Shaping a nanobody against D,D-heptose 1,7-bisphosphate phosphatase

The target is D,D-heptose 1,7-bisphosphate phosphatase, a bacterial enzyme from Pseudomonadota. The site combines helices, strands and loops, and the binder is a 122-residue nanobody.

Target sequence: MPDWMATHMKLLILDRDGVINEDSPDYIKSPDEWIPIAGSLEAMGELSRAGWSLVVATNQSGVARGYYDVQMLNRIHTRMYKAANEAGGHIDAVFFCPHGPEDGCDCRKPLPGMIIDIARRYHMQPTDCIMVGDSLRDLQAIAAAGGHPLLVRTGNGESTEAAGNLPAGTLVFDNLAAVARHLLTHEPMRSAPTAE

Starting nanobody: QVQLQESGGGSVQAGGSLKLSCAASGRDSKNLTMGWFRQAPGQDREFVATIYFNGSTNYADSVKGRFTISRDNAKNTGYLQMNSLKPEDTAVYYCAAGSRYSYLPLGNAGYWGQGTQVTVSS

A model of the two together, with the target as the first chain:
Amino acid sequence: MPDWMATHMKLLILDRDGVINEDSPDYIKSPDEWIPIAGSLEAMGELSRAGWSLVVATNQSGVARGYYDVQMLNRIHTRMYKAANEAGGHIDAVFFCPHGPEDGCDCRKPLPGMIIDIARRYHMQPTDCIMVGDSLRDLQAIAAAGGHPLLVRTGNGESTEAAGNLPAGTLVFDNLAAVARHLLTHEPMRSAPTAE
Amino acid sequence: QVQLQESGGGSVQAGGSLKLSCAASGRDSKNLTMGWFRQAPGQDREFVATIYFNGSTNYADSVKGRFTISRDNAKNTGYLQMNSLKPEDTAVYYCAAGSRYSYLPLGNAGYWGQGTQVTVSS
């Protein structure tokens, strides 16, 4: 078991597109365009039942490009939240970056801004954080925070793996269901409730 | 390490106006995304409005055109101007906040105020 799996808290950071739902080169612009990947919602349910907190970190440059506004994004995320709940999963929080590549922000993956904020919210060191993504930017964002990248082959993940140059220590899985199975059979070593 | 303090609640006749304030203090109180939620007796907490660090705003359909969220970054204070108030706006209003990348409408904010009562009489 990798040392990072012995963290004190069960927190999993998920990219949205290509991990939870099908990605689209034309952006996800309405609830009807949000389509779950087979098995992902069920995996989220299994993780939630096992005590994992699930947090989404997503680049949403469609906002900056004018393809949808934050109000439409709210409707899409409401559908995602309800679908996860129906499968027994609970999304504890969503973090998003609305910027385009030229906006000079610090939140757009591969920059680690969202990961650092998530770590702060959950009182974790960034070096203990675990993120699942399908693109190199996801893996680079978590690695830049010092955390642990997990790649899934759904979405762009097969192309990401094939292109190489993955951050050191990246674990690779077929899909989110495989990630869940791995985490649930390799339970983190935790301090007893009296340990700090 | 953020404390949120609401003020400005009270009673008003239907058609009237109120302005709520939410002052943020403590370590990490800079660069927040701020929002407002409300809860009427016997109902779930409902999203009202949020203002993101870039000035973008999001409103629940039930309040669009009547409510305006704003902020003063120098004072670390958010505001909710509520106009054309209706009896169905009666609720406890909670200030909510998260880091500037937080998406608040799902109600999973990192920080919450204790709430301020708004009562609208017919």
């Amino acid at each position: 078991m990798p040392d990072w799996m012995a963290t004190h808290m069960k927190l999993l950071i998920l990219d949205r597109d290509g991990v939870i739902n099908e990605d689209s080169p034309d952006y996800i612009k309405s609830p009807d365009e949000w389509i779950p990947i087979a098995g992902s919602l069920e995996a989220m349910g299994e993780l939630s039942r096992a005590g994992w907190s699930l947090v989404v970190a997503t680049n949403q440059s469609g906002v900056a490009r004018g393809y949808y506004d934050v109000q439409m994004l709210n409707r899409i995320h409401t559908r995602m939240y309800k679908a996860a709940n129906e499968a027994g999963g609970h999304i504890d929080a969503v973090f998003f970056c609305p910027h385009g590549p030229e906006d000079g922000c610090d939140c757009r993956k591969p920059l680690p801004g969202m990961i650092i904020d998530i770590a702060r919210r959950y009182h974790m060191q960034p070096t203990d954080c675990i993120m699942v993504g399908d693109s190199l930017r996801d893996l680079q964002a978590i690695a830049a925070a010092g955390g642990h990248p997990l790649l899934v082959r759904t979405g762009n993940g097969e192309s990401t793996e094939a292109a190489g140059n993955l951050p050191a220590g990246t674990l690779v899985f077929d899909n989110l269901a495989a990630v869940a199975r791995h985490l649930l059979t390799h339970e983190p070593m935790r301090s007893a409730p009296t340990a700090e | 390490q953020v404390q949120l303090q609401e003020s400005g609640g009270g009673s008003v006749q239907a058609g009237g106006s109120l302005k709520l304030s939410c002052a943020a203090s403590g370590r990490d109180s800079k660069n927040l995304t701020m929002g407002w939620f409300r809860q009427a007796p016997g109902q779930d907490r409902e999203f009202v409005a949020t203002i993101y660090f870039n000035g973008s705003t999001n409103y629940a359909d039930s309040v669009k055109g009547r409510f305006t969220i704003s902020r003063d970054n120098a004072k670390n204070t958010g505001y909710l101007q509520m106009n054309s108030l209706k009896p169905e706006d009666t609720a406890v209003y909670y200030c909510a906040a998260g880091s500037r990348y937080s998406y608040l409408p799902l109600g999973n904010a990192g920080y919450w105020g204790q709430g301020t009562q708004v009562t609208v009489s017919s």

Residues are numbered sequentially along each chain, not by an antibody scheme. The site centres on the target's Val94 to Phe96 strand, flanked by the helix carrying Val70 to Tyr81, the loop carrying Pro98 to Cys107, and the helix carrying Gly113 to Arg121. All structures and binding changes here are computed predictions, not observations. Mutations are always in the binder, and each step builds on the current lead, the best design so far.

Step 1 combines Y52F, N54L and Y101L. In CDR2, Tyr52 rests on the target's Val70 and Phe96, and Asn54 grazes its Pro98. In CDR3, Tyr101 pairs backbones with the target's Phe96, hydrogen-bonds to its Asp106, and contacts its Cys107, Gly113, Met114 and Asp117. Does binding get better or worse?

Prediction: Worse, most likely, so the starting design stays. The variant has no reliable modelled pose, and the loss cannot be assigned to one mutation.

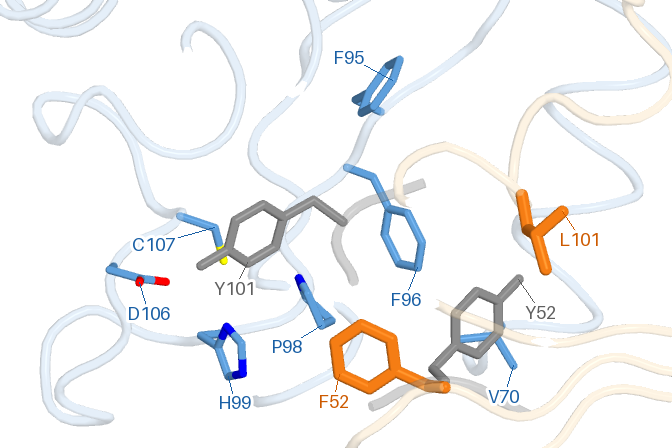
Y101L and Y52F laid onto the earlier pose near target Val70, Phe96 and Asp106, with old side chains gray, new ones orange and target residues blue. Dashes in these pictures mark polar contacts in a single prediction; some don't hold up in repeat predictions, and the text doesn't count them.

Step 2 combines S56L, N58A and S102L. In CDR2, Ser56 has no lasting contact and Asn58 lies against the target's Val70 and Gln71. In CDR3, Ser102 only skims the target's central strand. Do these compromise binding?

Prediction: No, they bring a large improvement, and this becomes the current lead. Leu56 covers the target's Val70 and Pro98, Ala58 keeps Val70, and Leu102 meets Phe95. The binder's Tyr59 backbone also gains a hydrogen bond to target Gln71. Burying more nonpolar surface probably helps, though no mutation is isolated.

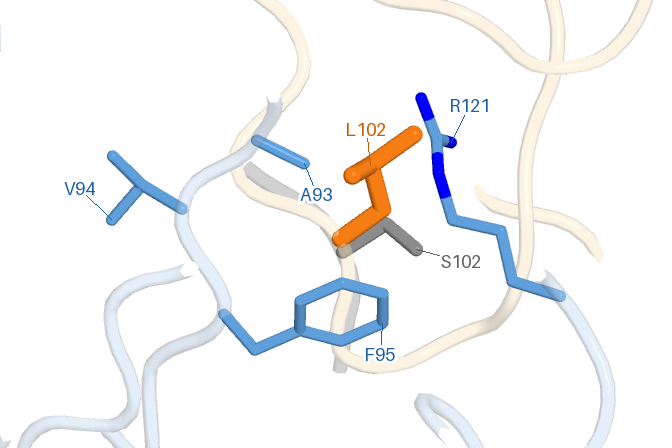
S102L beside target Ala93, Val94, Phe95 and Arg121.

Step 3 is P105V in CDR3, where proline sits against the target's Asn74. Does it help or harm?

Prediction: It helps, and is carried forward. Val105 touches the same residue, while the binder's Ala58 reaches target Gln71 and a few other contacts fade. The contacts do not explain the gain, though removing proline may relax the loop.

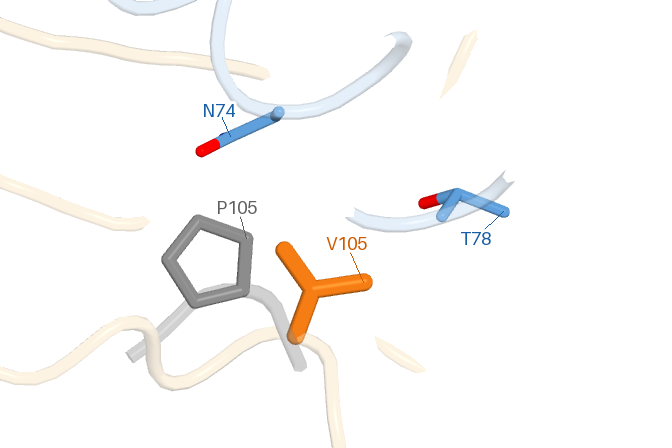
P105V near target Asn74 and Thr78.

Step 4 is L106F in CDR3, where leucine contacts the target's Tyr81. Is it worth making?

Prediction: Probably, yes. Binding improves, and Phe106 joins the current lead. Its ring spans the target's His77, Thr78 and Tyr81, suggesting that a broad aromatic side chain covers this helix face better.

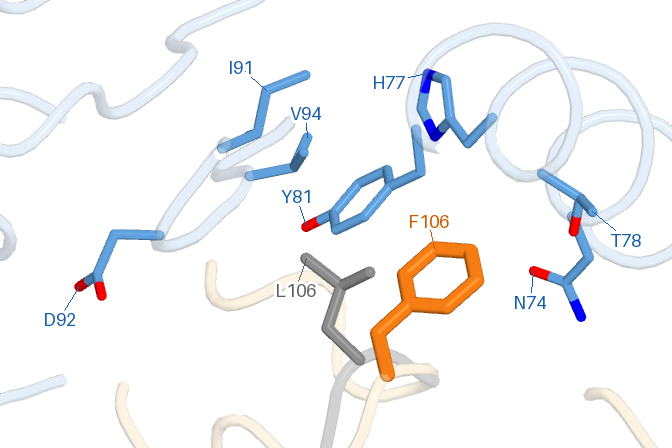
L106F with target His77, Thr78 and Tyr81.

Step 5 is Y101W, replacing the tyrosine that bonds to the target's Asp106 and reaches its Gly113 to Asp117 stretch. Does the variant bind less well than the current lead?

Prediction: Yes, far less well, so tyrosine stays. Trp101 keeps the backbone pairing but turns toward the target's Pro98 and His99, giving up Asp106 and that helix. The binder's Ser99 also loses target Asp117. In this setting, the larger ring apparently cannot make up for those losses.

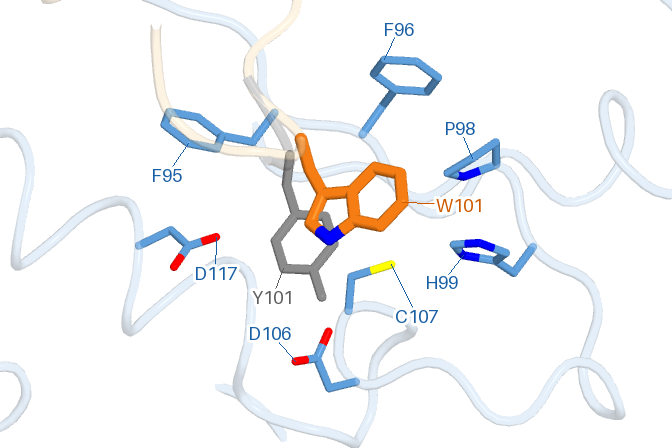
Y101W among target Phe96, Pro98, His99, Asp106 and Asp117.

Step 6 combines A58P, Y59K, L102E and Y103D. Ala58 touches the target's Val70, Tyr59 bonds to its Gln71, and Leu102 rests on its Phe95. Tyr103 pairs backbones with target Val94, contacts Leu73, Asn74, His77 and Phe96, and hydrogen-bonds to that helix. Which way does binding move?

Prediction: It most likely gets much worse, and the set is dropped. Glu102 gains a salt bridge to the target's Arg121, but Asp103 loses Leu73 and His77, and positions 58 and 59 let go of Val70 and Gln71. Placing charges on a largely nonpolar patch may be costly, though the causes are entangled.

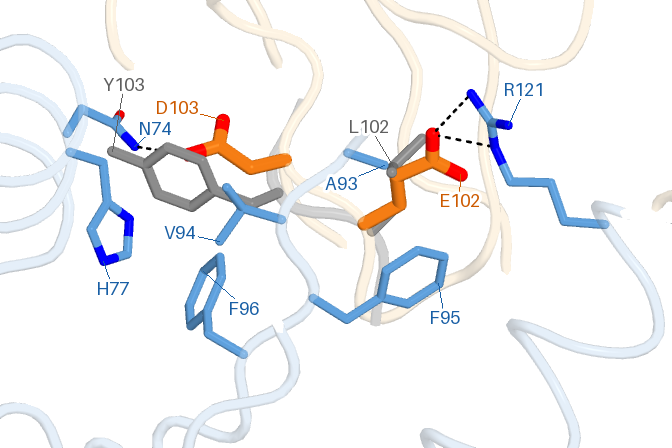
Y103D and L102E with target His77, Val94, Phe95, Phe96 and Arg121.

Step 7 is Y101R, at the tyrosine lying between the target's Asp106 and Asp117. Does it compromise binding?

Prediction: Yes, severely, and the current lead stands. Arg101 forms salt bridges to both aspartates and keeps tyrosine's packing partners, so the contacts do not explain the drop. Stripping water from these charges may cost more than pairing them returns.

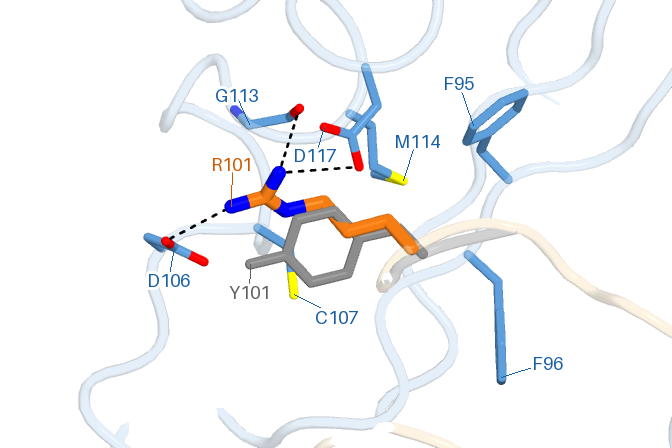
Y101R with target Phe96, Asp106 and Asp117.

Step 8 is F53Y in CDR2, where phenylalanine just brushes the target's His99. Help or harm?

Prediction: Neither, really, and it is not kept. Tyr53 has no persistent contact, so the added hydroxyl seems to find no partner.

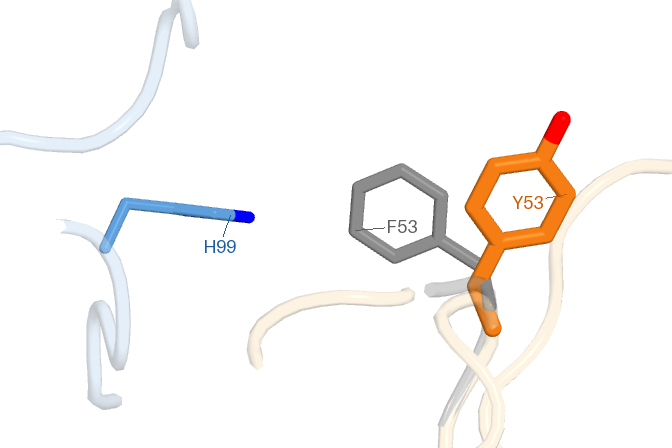
F53Y near target His99.

Step 9 is G110A in CDR3, where glycine grazes the target's Arg121. Is the extra methyl worth having?

Prediction: Not for binding, which stays about level, so the current lead is unchanged. Ala110 remains peripheral, and the binder's Arg100 loses its salt bridge to target Asp106 with little apparent cost.

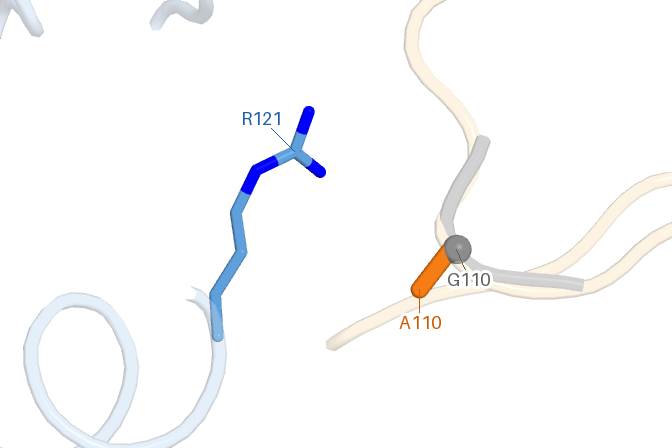
G110A near target Arg121.

Step 10 is Y52L, replacing a ring that leans on the target's Phe96. Does this variant bind less well?

Prediction: Yes, much less well, so Tyr52 stays. Leucine still touches Phe96, while the binder's Ser99 loses target Phe95. Tyrosine may supply a fit or loop support that leucine cannot.

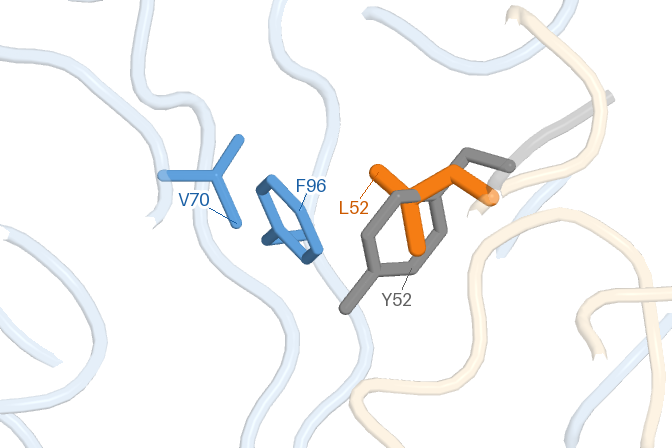
Y52L with target Val70 and Phe96.

Step 11 combines N31G, N54D, Y101W and Y103I. Asn31 in CDR1 has no regular contact, and Asn54 skims the target's Pro98 and His99. Tyr101 bonds to target Asp106, and Tyr103 bridges the central strand and the Asn74 helix. Is binding better or worse?

Prediction: Better, most likely, and all four enter the current lead. Gly31 and Asp54 contribute little direct contact. Ile103 gives up the helix hydrogen bonds but keeps the target's His77, Val94 and Phe96. Trp101 packs against the target's Phe96, Pro98, His99 and Cys107, and the binder's Arg100 gains a salt bridge to target Asp117. Since Y101W alone was strongly unfavorable, context matters. The smaller residue at 103 may let tryptophan settle, but that pairing is not tested separately.

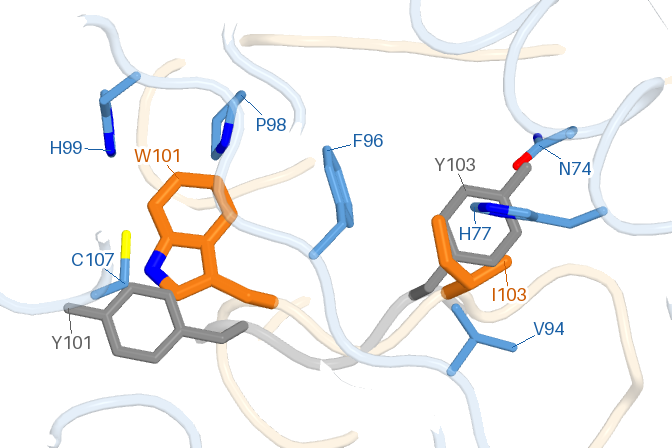
Y101W and Y103I with target His77, Val94, Phe96, Pro98 and His99.

Step 12 is S99A in CDR3, where serine now rests against the target's Phe95. Does it compromise binding?

Prediction: No, it roughly matches the current lead, which keeps serine. Ala99 makes the same contact, suggesting that the hydroxyl is dispensable here.

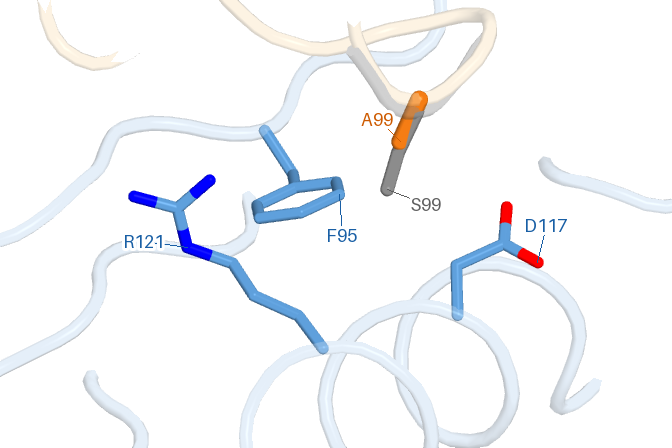
S99A near target Phe95, Asp117 and Arg121.

Step 13 combines T33A in CDR1 with F53Y and G110A. Thr33 and Phe53 have no stable contacts, while Gly110 brushes the target's Arg121 and Glu196. Does the set help or harm?

Prediction: It helps, and becomes the current lead. None of the new side chains gains a firm contact, although the binder's Ala58 regains target Gln71. F53Y and G110A were each neutral on an earlier lead, so T33A or the combination may act through loop shape.

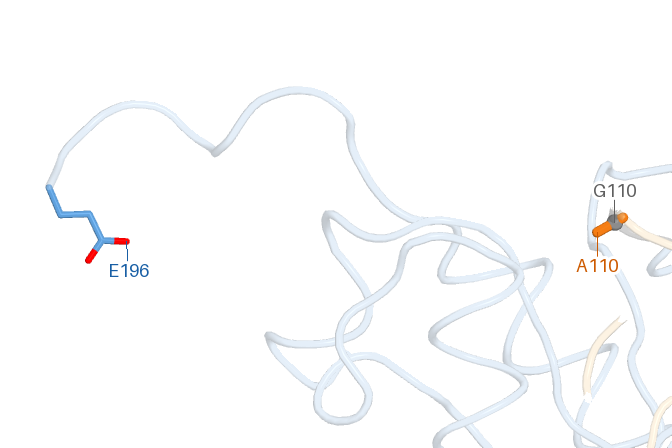
G110A with target Glu196.

Step 14 is Y52G, removing the side chain that meets the target's Phe96. Is it worthwhile?

Prediction: Probably not. Binding falls sharply, and Tyr52 is retained. No dependable pose emerges, consistent with this ring helping to seat the binder.

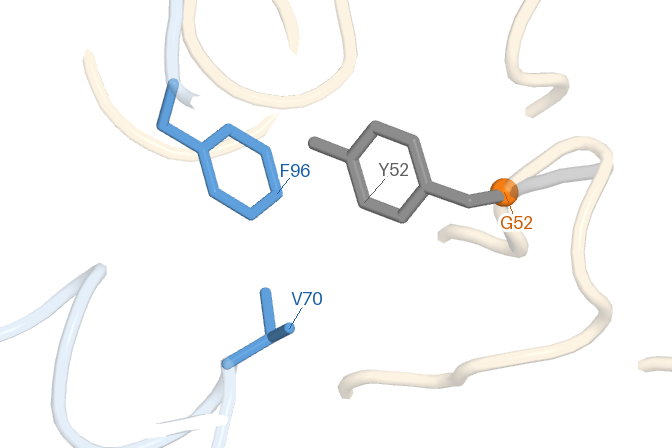
Y52G laid onto the earlier pose beside target Val70 and Phe96.

Step 15 is W101M, replacing the ring that contacts the target's Phe96, Pro98, His99 and Cys107. Does the variant bind less well?

Prediction: Yes, less well, so tryptophan stays. Met101 keeps the backbone pairing but leaves Pro98 and His99 for Phe95 and the Gly113 helix, and the binder's Arg100 loses target Asp117. A flexible chain probably fills this space less well than a ring.

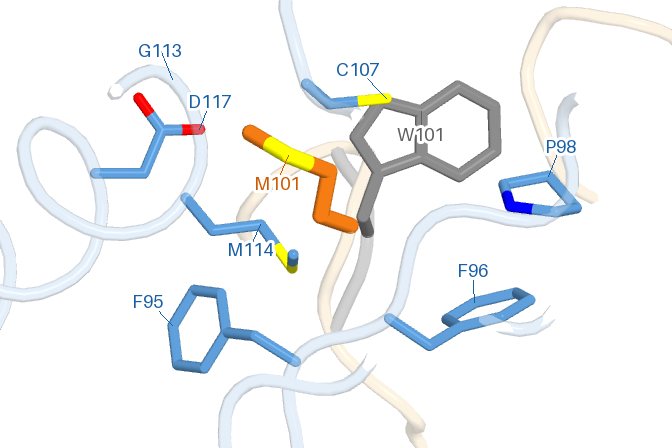
W101M with target Phe95, Phe96, Pro98, Cys107 and Asp117.

The best design is the one from step 13, with a confidently modelled interface and far better predicted binding than the start.

Final nanobody: QVQLQESGGGSVQAGGSLKLSCAASGRDSKGLAMGWFRQAPGQDREFVATIYYDGLTAYADSVKGRFTISRDNAKNTGYLQMNSLKPEDTAVYYCAAGSRWLILVFGNAAYWGQGTQVTVSS

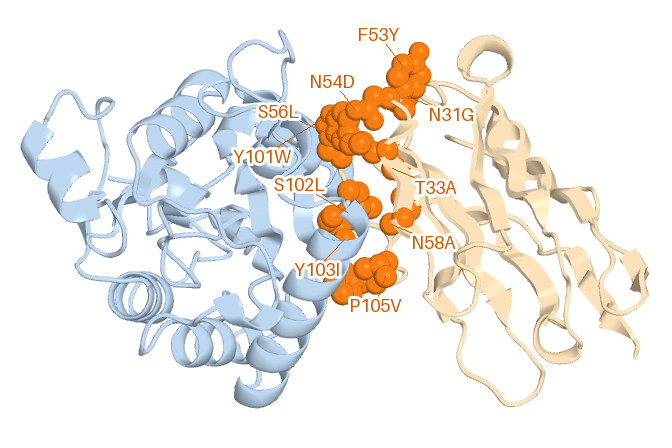
The final complex, with the target pale blue, the binder pale orange and side chains that differ from the start as orange spheres.

The predictions favor a CDR3 whose backbone pairs with the target's Phe96 and Val94 through positions 101 and 103, surrounded by nonpolar side chains. Position 101 prefers an aromatic ring, with tryptophan favored only in the combination that includes Ile103. Val105 suits the spot beside target Asn74, and Phe106 suits the His77 to Tyr81 helix face. Leu102 on target Phe95, and Leu56 with Ala58 over target Val70, are favored as a group. Tyr52 should stay against target Phe96, while the binder's Arg100 supplies salt bridges to target Asp106 and Asp117.

The predictions argue against shrinking Tyr52, against arginine or methionine at 101, and, less certainly, against acidic residues at 102 and 103. On this target, an added salt bridge is no assurance of better predicted binding.